Designing a minibinder against a DUF4404 family protein

The target is a DUF4404 family protein from a Planctomycetaceae bacterium, possibly a single domain of it. The site is a helical surface where valines lie among acidic and polar side chains, and a 79-residue minibinder meets it with its second and third helices.

Target sequence: MDTNELNDTLASLHEELTHGQELDEESRERLRVLLDDIRVALDGDPAERESPSSKDGSLGDRLQSAVVEFEAAHPHTSQLIGRIADGLSNMGI

Starting binder: SMERRVERSAEEFRRRVRAEFPGASEKVVEAVTAIFRHAFRSYLNTGNLGQALKRISFAAKKFGLDVDTVRRIFLEAIN

Modelled complex:
């Protein structure tokens, strides 16, 4: 996955957040928080963000958990999150 | 074709889940199989087996299935 695909996927997820009406308010807020955290991770220095994150709270783990939680009711949203998780993993996040 | 391979492996994964977890509801079986499709498709695109296994492991935990068993079934289904 290259940077252009990652950016396109992020734009699609943002559109689901703003124009997709299948999401309840709790799901929408969780995605908003995730999108903000993704932006921070992409703008930050990889060396300073490189905490040894085998903990459940890591952005990568939170994205994997979100894929599973969104799959049942929002499979398209789950696919977008999964593609973002793949892209960030390739970048070492 | 990748989608044909994903679907064939997903059918094998579903079959093994039913065999190993006969008490699991149909909704649980279908949900974890849907996650299998995501994980395997991602694996075929990226080569990242560790991430695919992590994804299926979170699904096993979410649905109350034994994680080691689901990981084994995943590996068997992608062969």
């Amino acid at each position: 996955m290259d940077t252009n695909e990652l950016n396109d996927t992020l734009a699609s997820l943002h559109e689901e957040l703003t124009h997709g009406q299948e999401l309840d308010e709790e799901s929408r807020e969780r995605l908003r928080v995730l999108l903000d955290d993704i932006r921070v991770a992409l703008d930050g220095d990889p060396a300073e963000r490189e905490s040894p994150s085998s903990k459940d709270g890591s952005l990568g783990d939170r994205l994997q958990s979100a894929v599973v939680e969104f799959e049942a009711a929002h499979p398209h949203t789950s696919q977008l999150i999964g593609r973002i998780a793949d892209g960030l993993s390739n970048m070492g996040i | 074709s990748m989608e044909r391979r994903v679907e064939r492996s997903a059918e094998e994964f579903r079959r093994r889940v039913r065999a190993e977890f006969p008490g699991a509801s149909e909704k649980v079986v279908e949900a974890v199989t849907a996650i299998f499709r995501h994980a395997f498709r991602s694996y075929l695109n990226t080569g990242n087996l560790g991430q695919a296994l992590k994804r299926i492991s979170f699904a096993a935990k979410k649905f109350g299935l034994d994680v080691d068993t689901v990981r084994r079934i995943f590996l068997e289904a992608i062969n």

Every structure and effect described here comes from computational prediction, and none is measured. Each mutant makes one edit to the binder in the best design so far.

1. A59V enlarges the binder's Ala59, in helix 3, which only grazes the target's Val68. Compared with the starting design, the edit is predicted to reduce affinity. The model cannot place this mutant on the target with confidence, perhaps because a branched side chain needs more room than the position offers. Alanine stays.

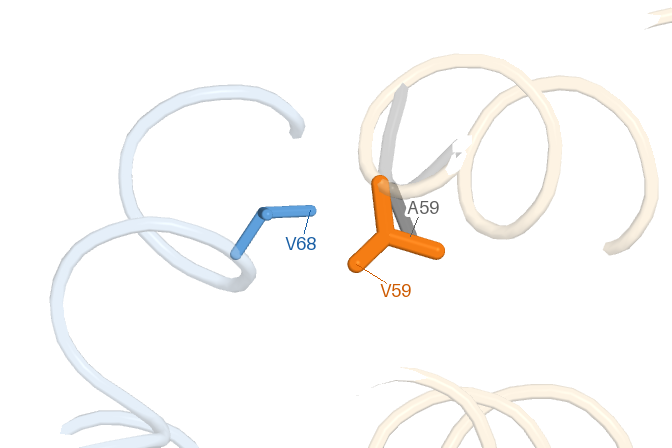
A59V laid onto the earlier design's pose near Val68, with the old side chain gray, the new one orange and target residues blue. These views use one predicted model apiece and draw its polar contacts as dashes; the discussion ignores those that don't recur across predictions.

2. H38N replaces His38 in helix 2, which hydrogen bonds to the target's Glu71 and lies against Glu71 and Gln79. In predicted binding, the mutant outperforms the starting design. Asn38 makes only light contact with target Val67, Glu71, Ser78 and Gln79, so the contacts do not explain the gain, though an amide may fit this polar patch more easily than a ring. H38N is carried forward.

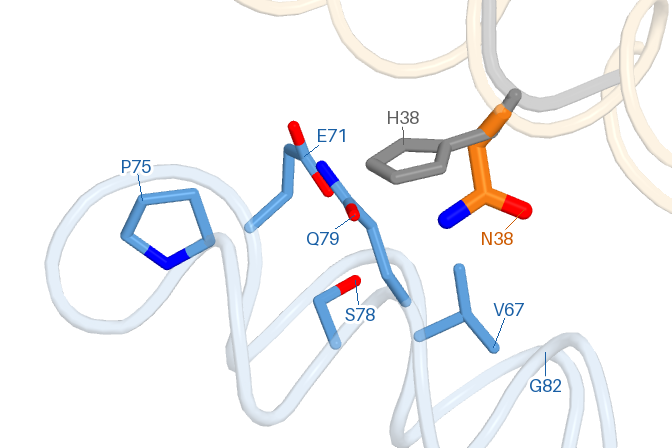
H38N with target Val67, Glu71, Pro75, Ser78, Gln79 and Gly82.

3. K62F puts an aromatic ring in place of Lys62, which rests on the target's Val68 from helix 3. Against the best design so far, its computed binding is judged far worse. No reliable bound arrangement emerges. Lysine offers a flexible hydrocarbon stem and a positive tip near the target's acidic Glu69, a combination that phenylalanine probably cannot replace. Lysine is kept.

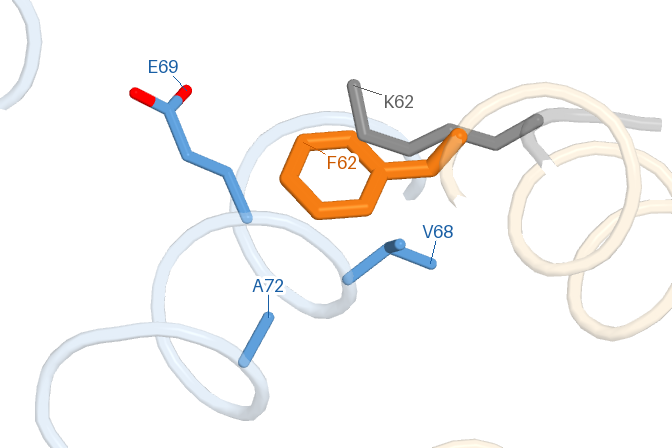
K62F with target Val68, Glu69 and Ala72.

4. R55V shortens Arg55 in helix 3. The arginine lies along the target's Gln64 and Val67, hydrogen bonds to Gln64 and the Gly82 backbone, and forms a salt bridge with Asp86. Carrying R55V, the binder is greatly impaired in predicted binding, and its placement becomes uncertain. Valine presumably lacks the reach and polar groups to link these separate parts of the site. Arginine remains.

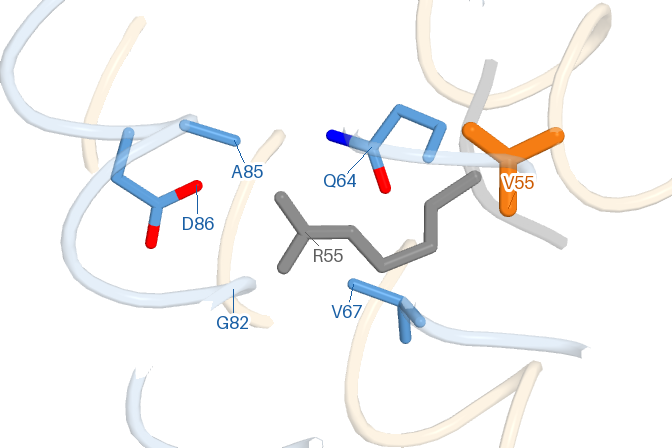
R55V with target Gln64, Val67, Gly82, Ala85 and Asp86.

5. F63Y adds a hydroxyl to Phe63, a helix 3 residue that brushes the target's Val68. Against the best design so far, the computed outcome is strongly positive for binding. Tyr63 touches Val68 just as lightly, while the binder's Gln51 now settles against target Ser89. These small changes leave the size of the gain unexplained, and the effect may be indirect. The design now carries H38N+F63Y.

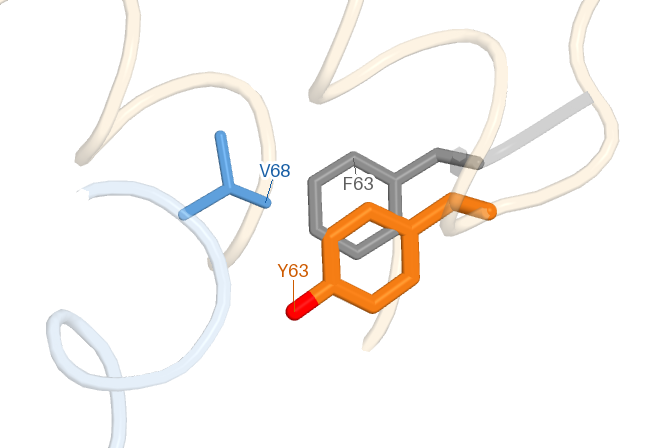
F63Y with target Val68.

6. K62F is tried on this new background, where Lys62 both rests on the target's Val68 and forms a salt bridge with Glu69. The prediction suggests much poorer binding. Phe62 lies against both residues but cannot pair with the acid, and the binder's Gln51 loses its packing on Ser89. As in mutant 3, a nonpolar ring seems ill suited beside a carboxylate. The edit is dropped.

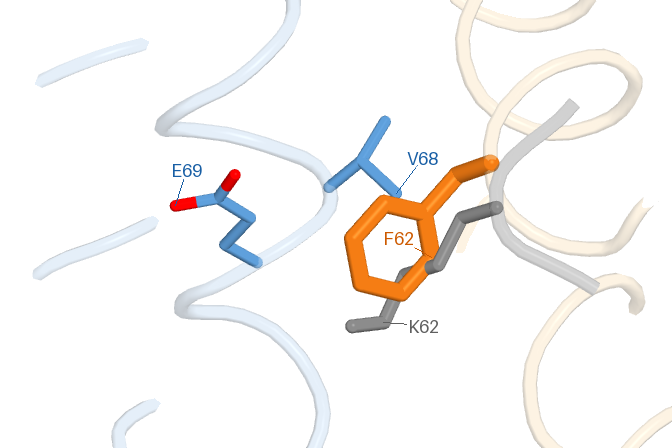
K62F with target Val68 and Glu69.

7. A59V also returns, with Ala59 now sitting against the target's Val68. Compared with the best design so far, it is predicted to reduce affinity sharply. Val59 still meets Val68, but Gln51 no longer rests on target Ser89. The added bulk may shift the helix, which would agree with mutant 1. Alanine is retained.

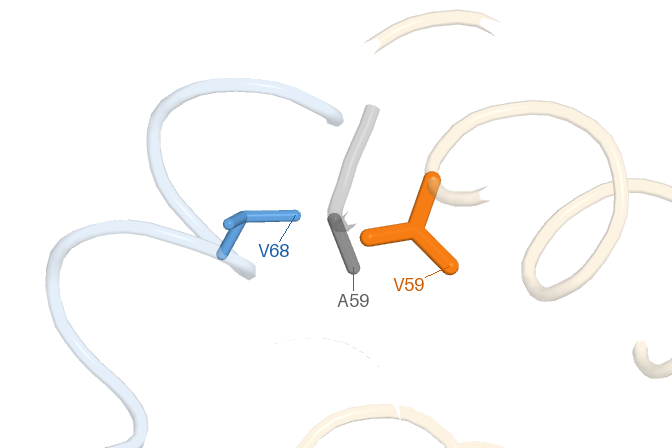
A59V with target Val68.

8. F58G removes the ring of Phe58 in helix 3, which covers the target's Asp61, Gln64 and Ser65. In modelled binding, the mutant falls far below the best design so far. Gly58 merely grazes Val68, and packing is lost between the binder's Gln51, Arg55 and Ala59 and the target's Ser89, Gln64 and Val68, respectively. The ring likely steadies this whole face, and glycine may also loosen the helix. Phenylalanine stays.

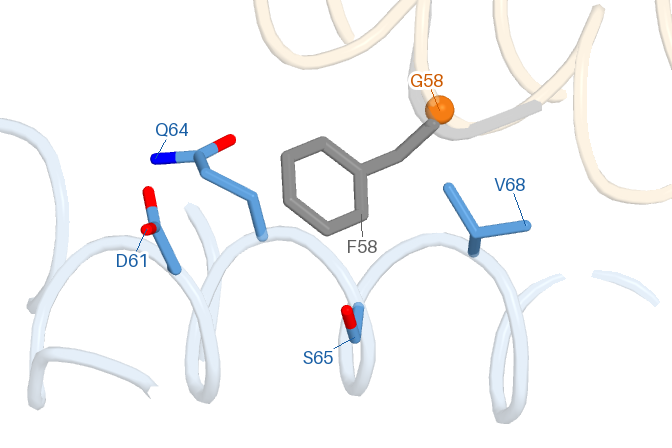
F58G with target Asp61, Gln64, Ser65 and Val68.

9. A59R introduces a long, charged side chain where Ala59 meets the target's Val68. Its predicted binding is judged far worse than that of the best design so far, and the model finds no dependable way to dock it. Despite the acidic residues nearby, arginine fares poorly, as valine does, suggesting that space is the constraint. The edit is discarded.

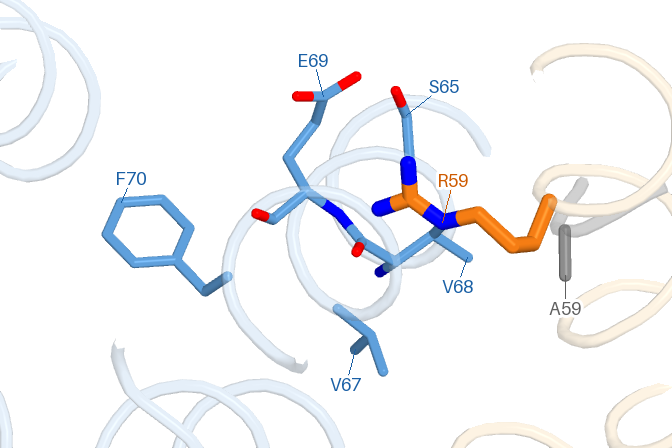
A59R laid onto the earlier design's pose, with target Ser65, Val67, Val68, Glu69 and Phe70.

10. N38Q lengthens Asn38, which skims the target's Val67, Glu71, Ser78 and Gln79, by one methylene. Carrying it, the binder is improved in predicted binding. Gln38 hydrogen bonds to Glu71 and Ser78, so the extra length appears to bring the amide within reach of partners. The binder's Ile35 also gains packing on Val67, and Gln51 trades its Ser89 contact for a hydrogen bond to the Ala85 backbone. Gln38 is carried forward with Tyr63.

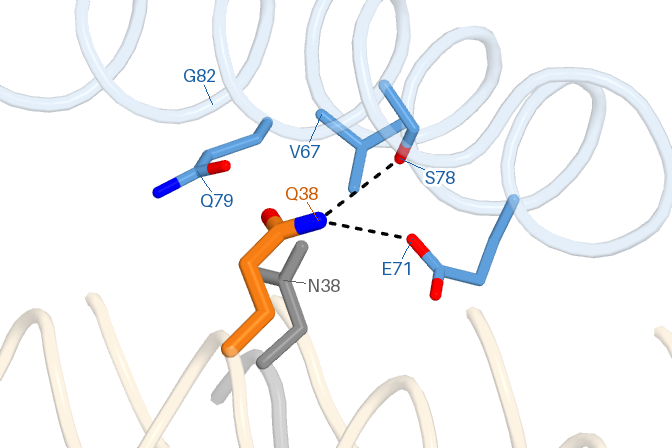
N38Q with target Val67, Glu71, Ser78, Gln79 and Gly82.

11. F58L substitutes a smaller, aliphatic side chain for the ring lying across the target's Asp61, Gln64 and Ser65. The computed outcome is strongly negative for binding. Leu58 reaches only Gln64. The binder's Ile35 leaves Val67, and Gln51 loses its hydrogen bonds to Gln64 and Ala85. Together with mutant 8, this suggests that the position needs a broad surface as well as hydrophobicity. Phe58 is kept.

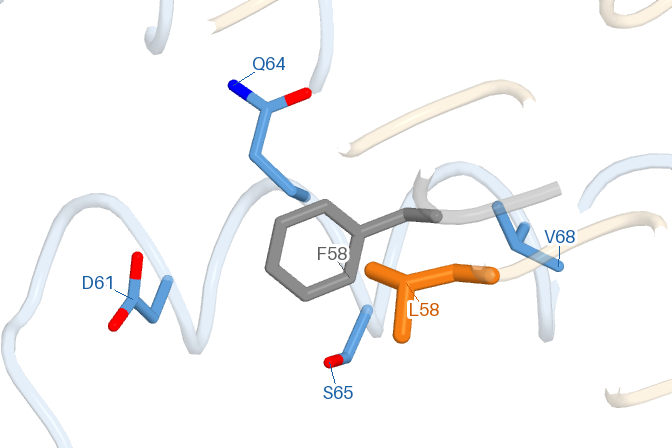
F58L with target Asp61, Gln64, Ser65 and Val68.

12. I35L moves the branch point of Ile35, which nestles against the target's Val67, Val68 and Glu71 from helix 2. The prediction suggests essentially unchanged binding. Leu35 touches the same residues, although the binder loses the Gln51 bond to Gln64 and the Ala59 contact with Val68. An aliphatic side chain of equal size evidently serves about as well. With no gain, isoleucine stays.

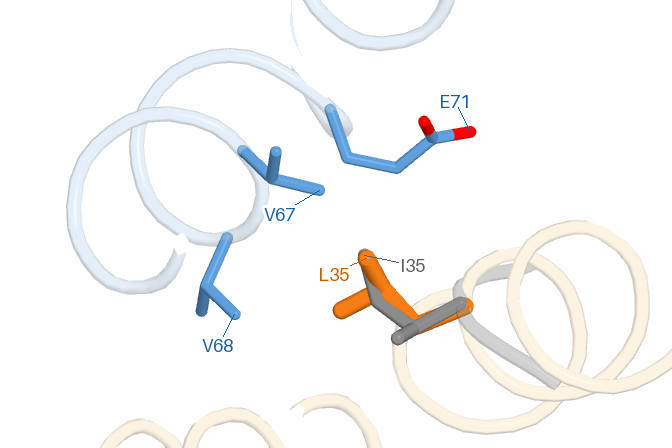
I35L with target Val67, Val68 and Glu71.

13. G50D adds an acid at Gly50, a helix 3 position with no consistent target contact. Compared with the best design so far, it is predicted to roughly preserve affinity. Asp50 does not engage the target either, which probably explains why the charge is tolerated. The edit is not adopted.

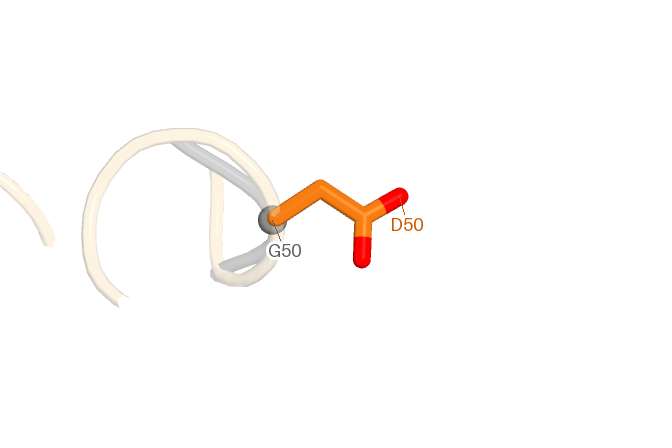
G50D, with no target residue close enough to be drawn.

14. A34L enlarges Ala34 in helix 2, which sits against the target's Glu71. In predicted binding, the mutant trails the best design so far by a wide margin. Leu34 makes only glancing contact with Glu71, and neighboring Ile35 loses Val67. A larger side chain giving less contact suggests that it props the helix away from the target. Alanine remains.

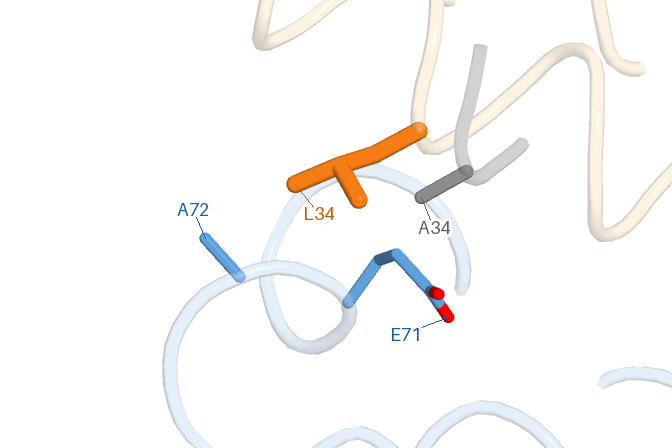
A34L with target Glu71 and Ala72.

15. I35V trims a carbon from Ile35, which touches the target's Val67, Val68 and Glu71. Its computed binding is judged worse than that of the best design so far. Val35 keeps Val68 and Glu71 but misses Val67. The binder's Arg55 loses Gly82, Gln51 switches from Gln64 to Asp86 and Ser89, and Gln38 gains a bond to the Ser78 backbone. Valine seems too short to fill the space that isoleucine and leucine occupy, and is set aside.

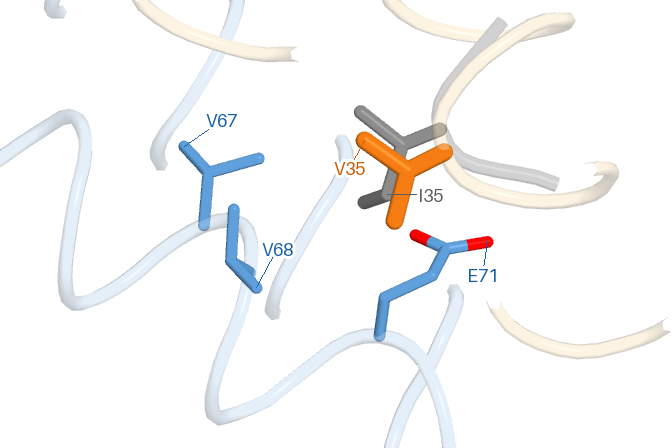
I35V with target Val67, Val68 and Glu71.

16. Q51E turns the amide of Gln51 in helix 3 into an acid. The glutamine hydrogen bonds to the target's Gln64 and the Ala85 backbone. Carrying Q51E, the binder is impaired in predicted binding. Glu51 keeps the Gln64 bond but loses Ala85, and the binder's Arg55 no longer packs on Gly82. A carboxylate cannot donate to a backbone carbonyl, and nearby target Asp86 may repel it. Glutamine is retained.

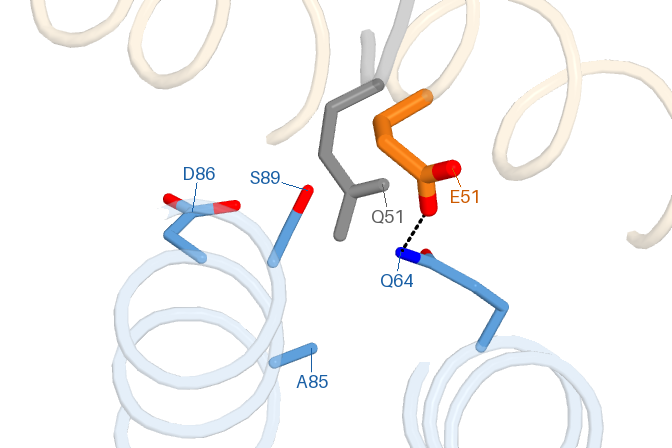
Q51E with target Gln64, Ala85, Asp86 and Ser89.

17. I35W places a large ring system where Ile35 meets the target's Val67, Val68 and Glu71. The computed outcome is strongly negative for binding, and the complex cannot be modelled with confidence. Tryptophan probably overfills a space that suits isoleucine or leucine and that valine underfills. Isoleucine stays.

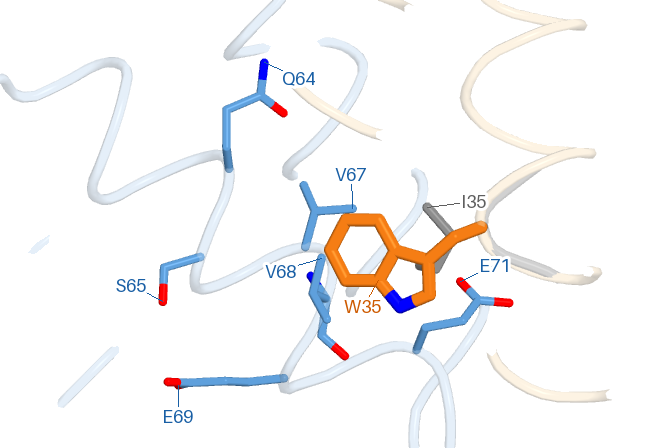
I35W laid onto the earlier design's pose, with target Gln64, Ser65, Val67, Val68, Glu69 and Glu71.

18. S42G removes the side chain of Ser42 in helix 2, which hydrogen bonds to the target's Asp86. The prediction suggests little change in binding. Gly42 hardly reaches Asp86, the binder's Gln38 loses its Glu71 bond, and Arg55 leaves Val67. Gln51, however, exchanges Gln64 for bonds to Asp86 and Ser89, which may compensate. The serine seems dispensable, but nothing is gained and it is kept.

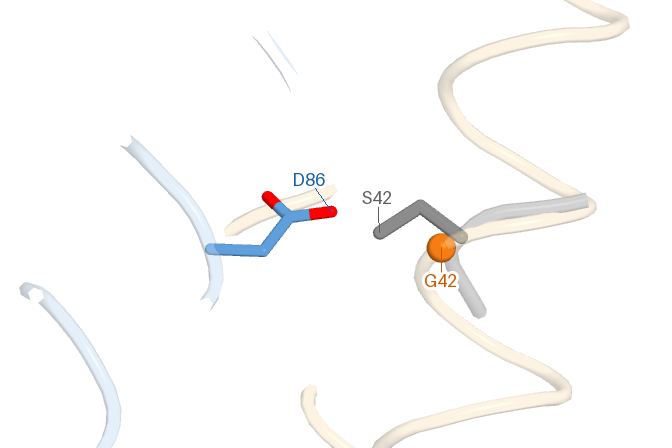
S42G with target Asp86.

19. R55I puts a branched hydrocarbon in place of Arg55, which spans the target's Gln64, Val67, Gly82 and Asp86. Compared with the best design so far, it is predicted to reduce affinity. Ile55 retains only packing on Gln64. The binder's Asn45 picks up a bond to Asp86, but Ile35 loses Val67, Gln51 loses Ala85 and Phe58 loses Asp61. As with valine, the missing salt bridge and hydrogen bonds are the likely cost. Arginine remains.

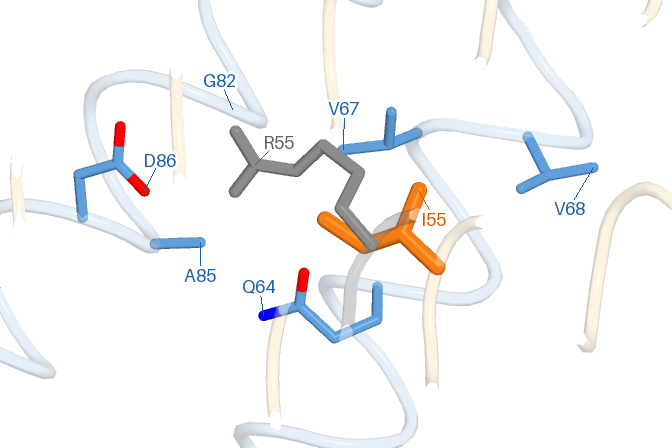
R55I with target Gln64, Val67, Val68, Gly82, Ala85 and Asp86.

The best design overall is mutant 10, which is H38Q+F63Y relative to the start. Its predicted binding is far better than the starting design's, and its interface is modelled with confidence.

Final binder: SMERRVERSAEEFRRRVRAEFPGASEKVVEAVTAIFRQAFRSYLNTGNLGQALKRISFAAKKYGLDVDTVRRIFLEAIN

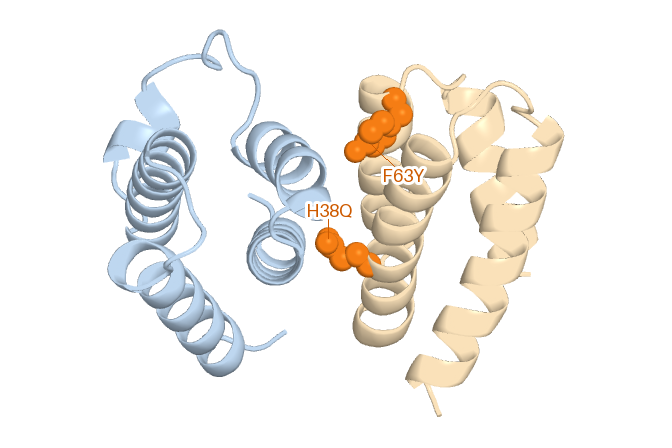
The final complex, with the target pale blue, the binder pale orange and the side chains that differ from the start as orange spheres.

Around the target's Val67 and Val68, the predictions favor a close fit: isoleucine or leucine at binder position 35, with small alanines at 34 and 59. They also favor the broad ring of Phe58 across target Asp61, Gln64 and Ser65, and tyrosine over phenylalanine at 63, for reasons the contacts leave unclear.

At the polar parts of the site, they favor long side chains that donate hydrogen bonds or carry positive charge. The binder's Gln38 reaches target Glu71 and Ser78, Gln51 reaches Gln64 and Ala85, Arg55 links Gln64 with Gly82 and Asp86, and Lys62 lies on Val68 near Glu69. Lys54 pairs with target Asp61 but is untested, while positions 42 and 50 tolerate the edits tried. The changes to avoid, by these predictions, are added bulk at 34 or 59, a much larger or a smaller residue at 35, loss of the ring at 58, an acid at 51, and nonpolar replacements for Arg55 or Lys62.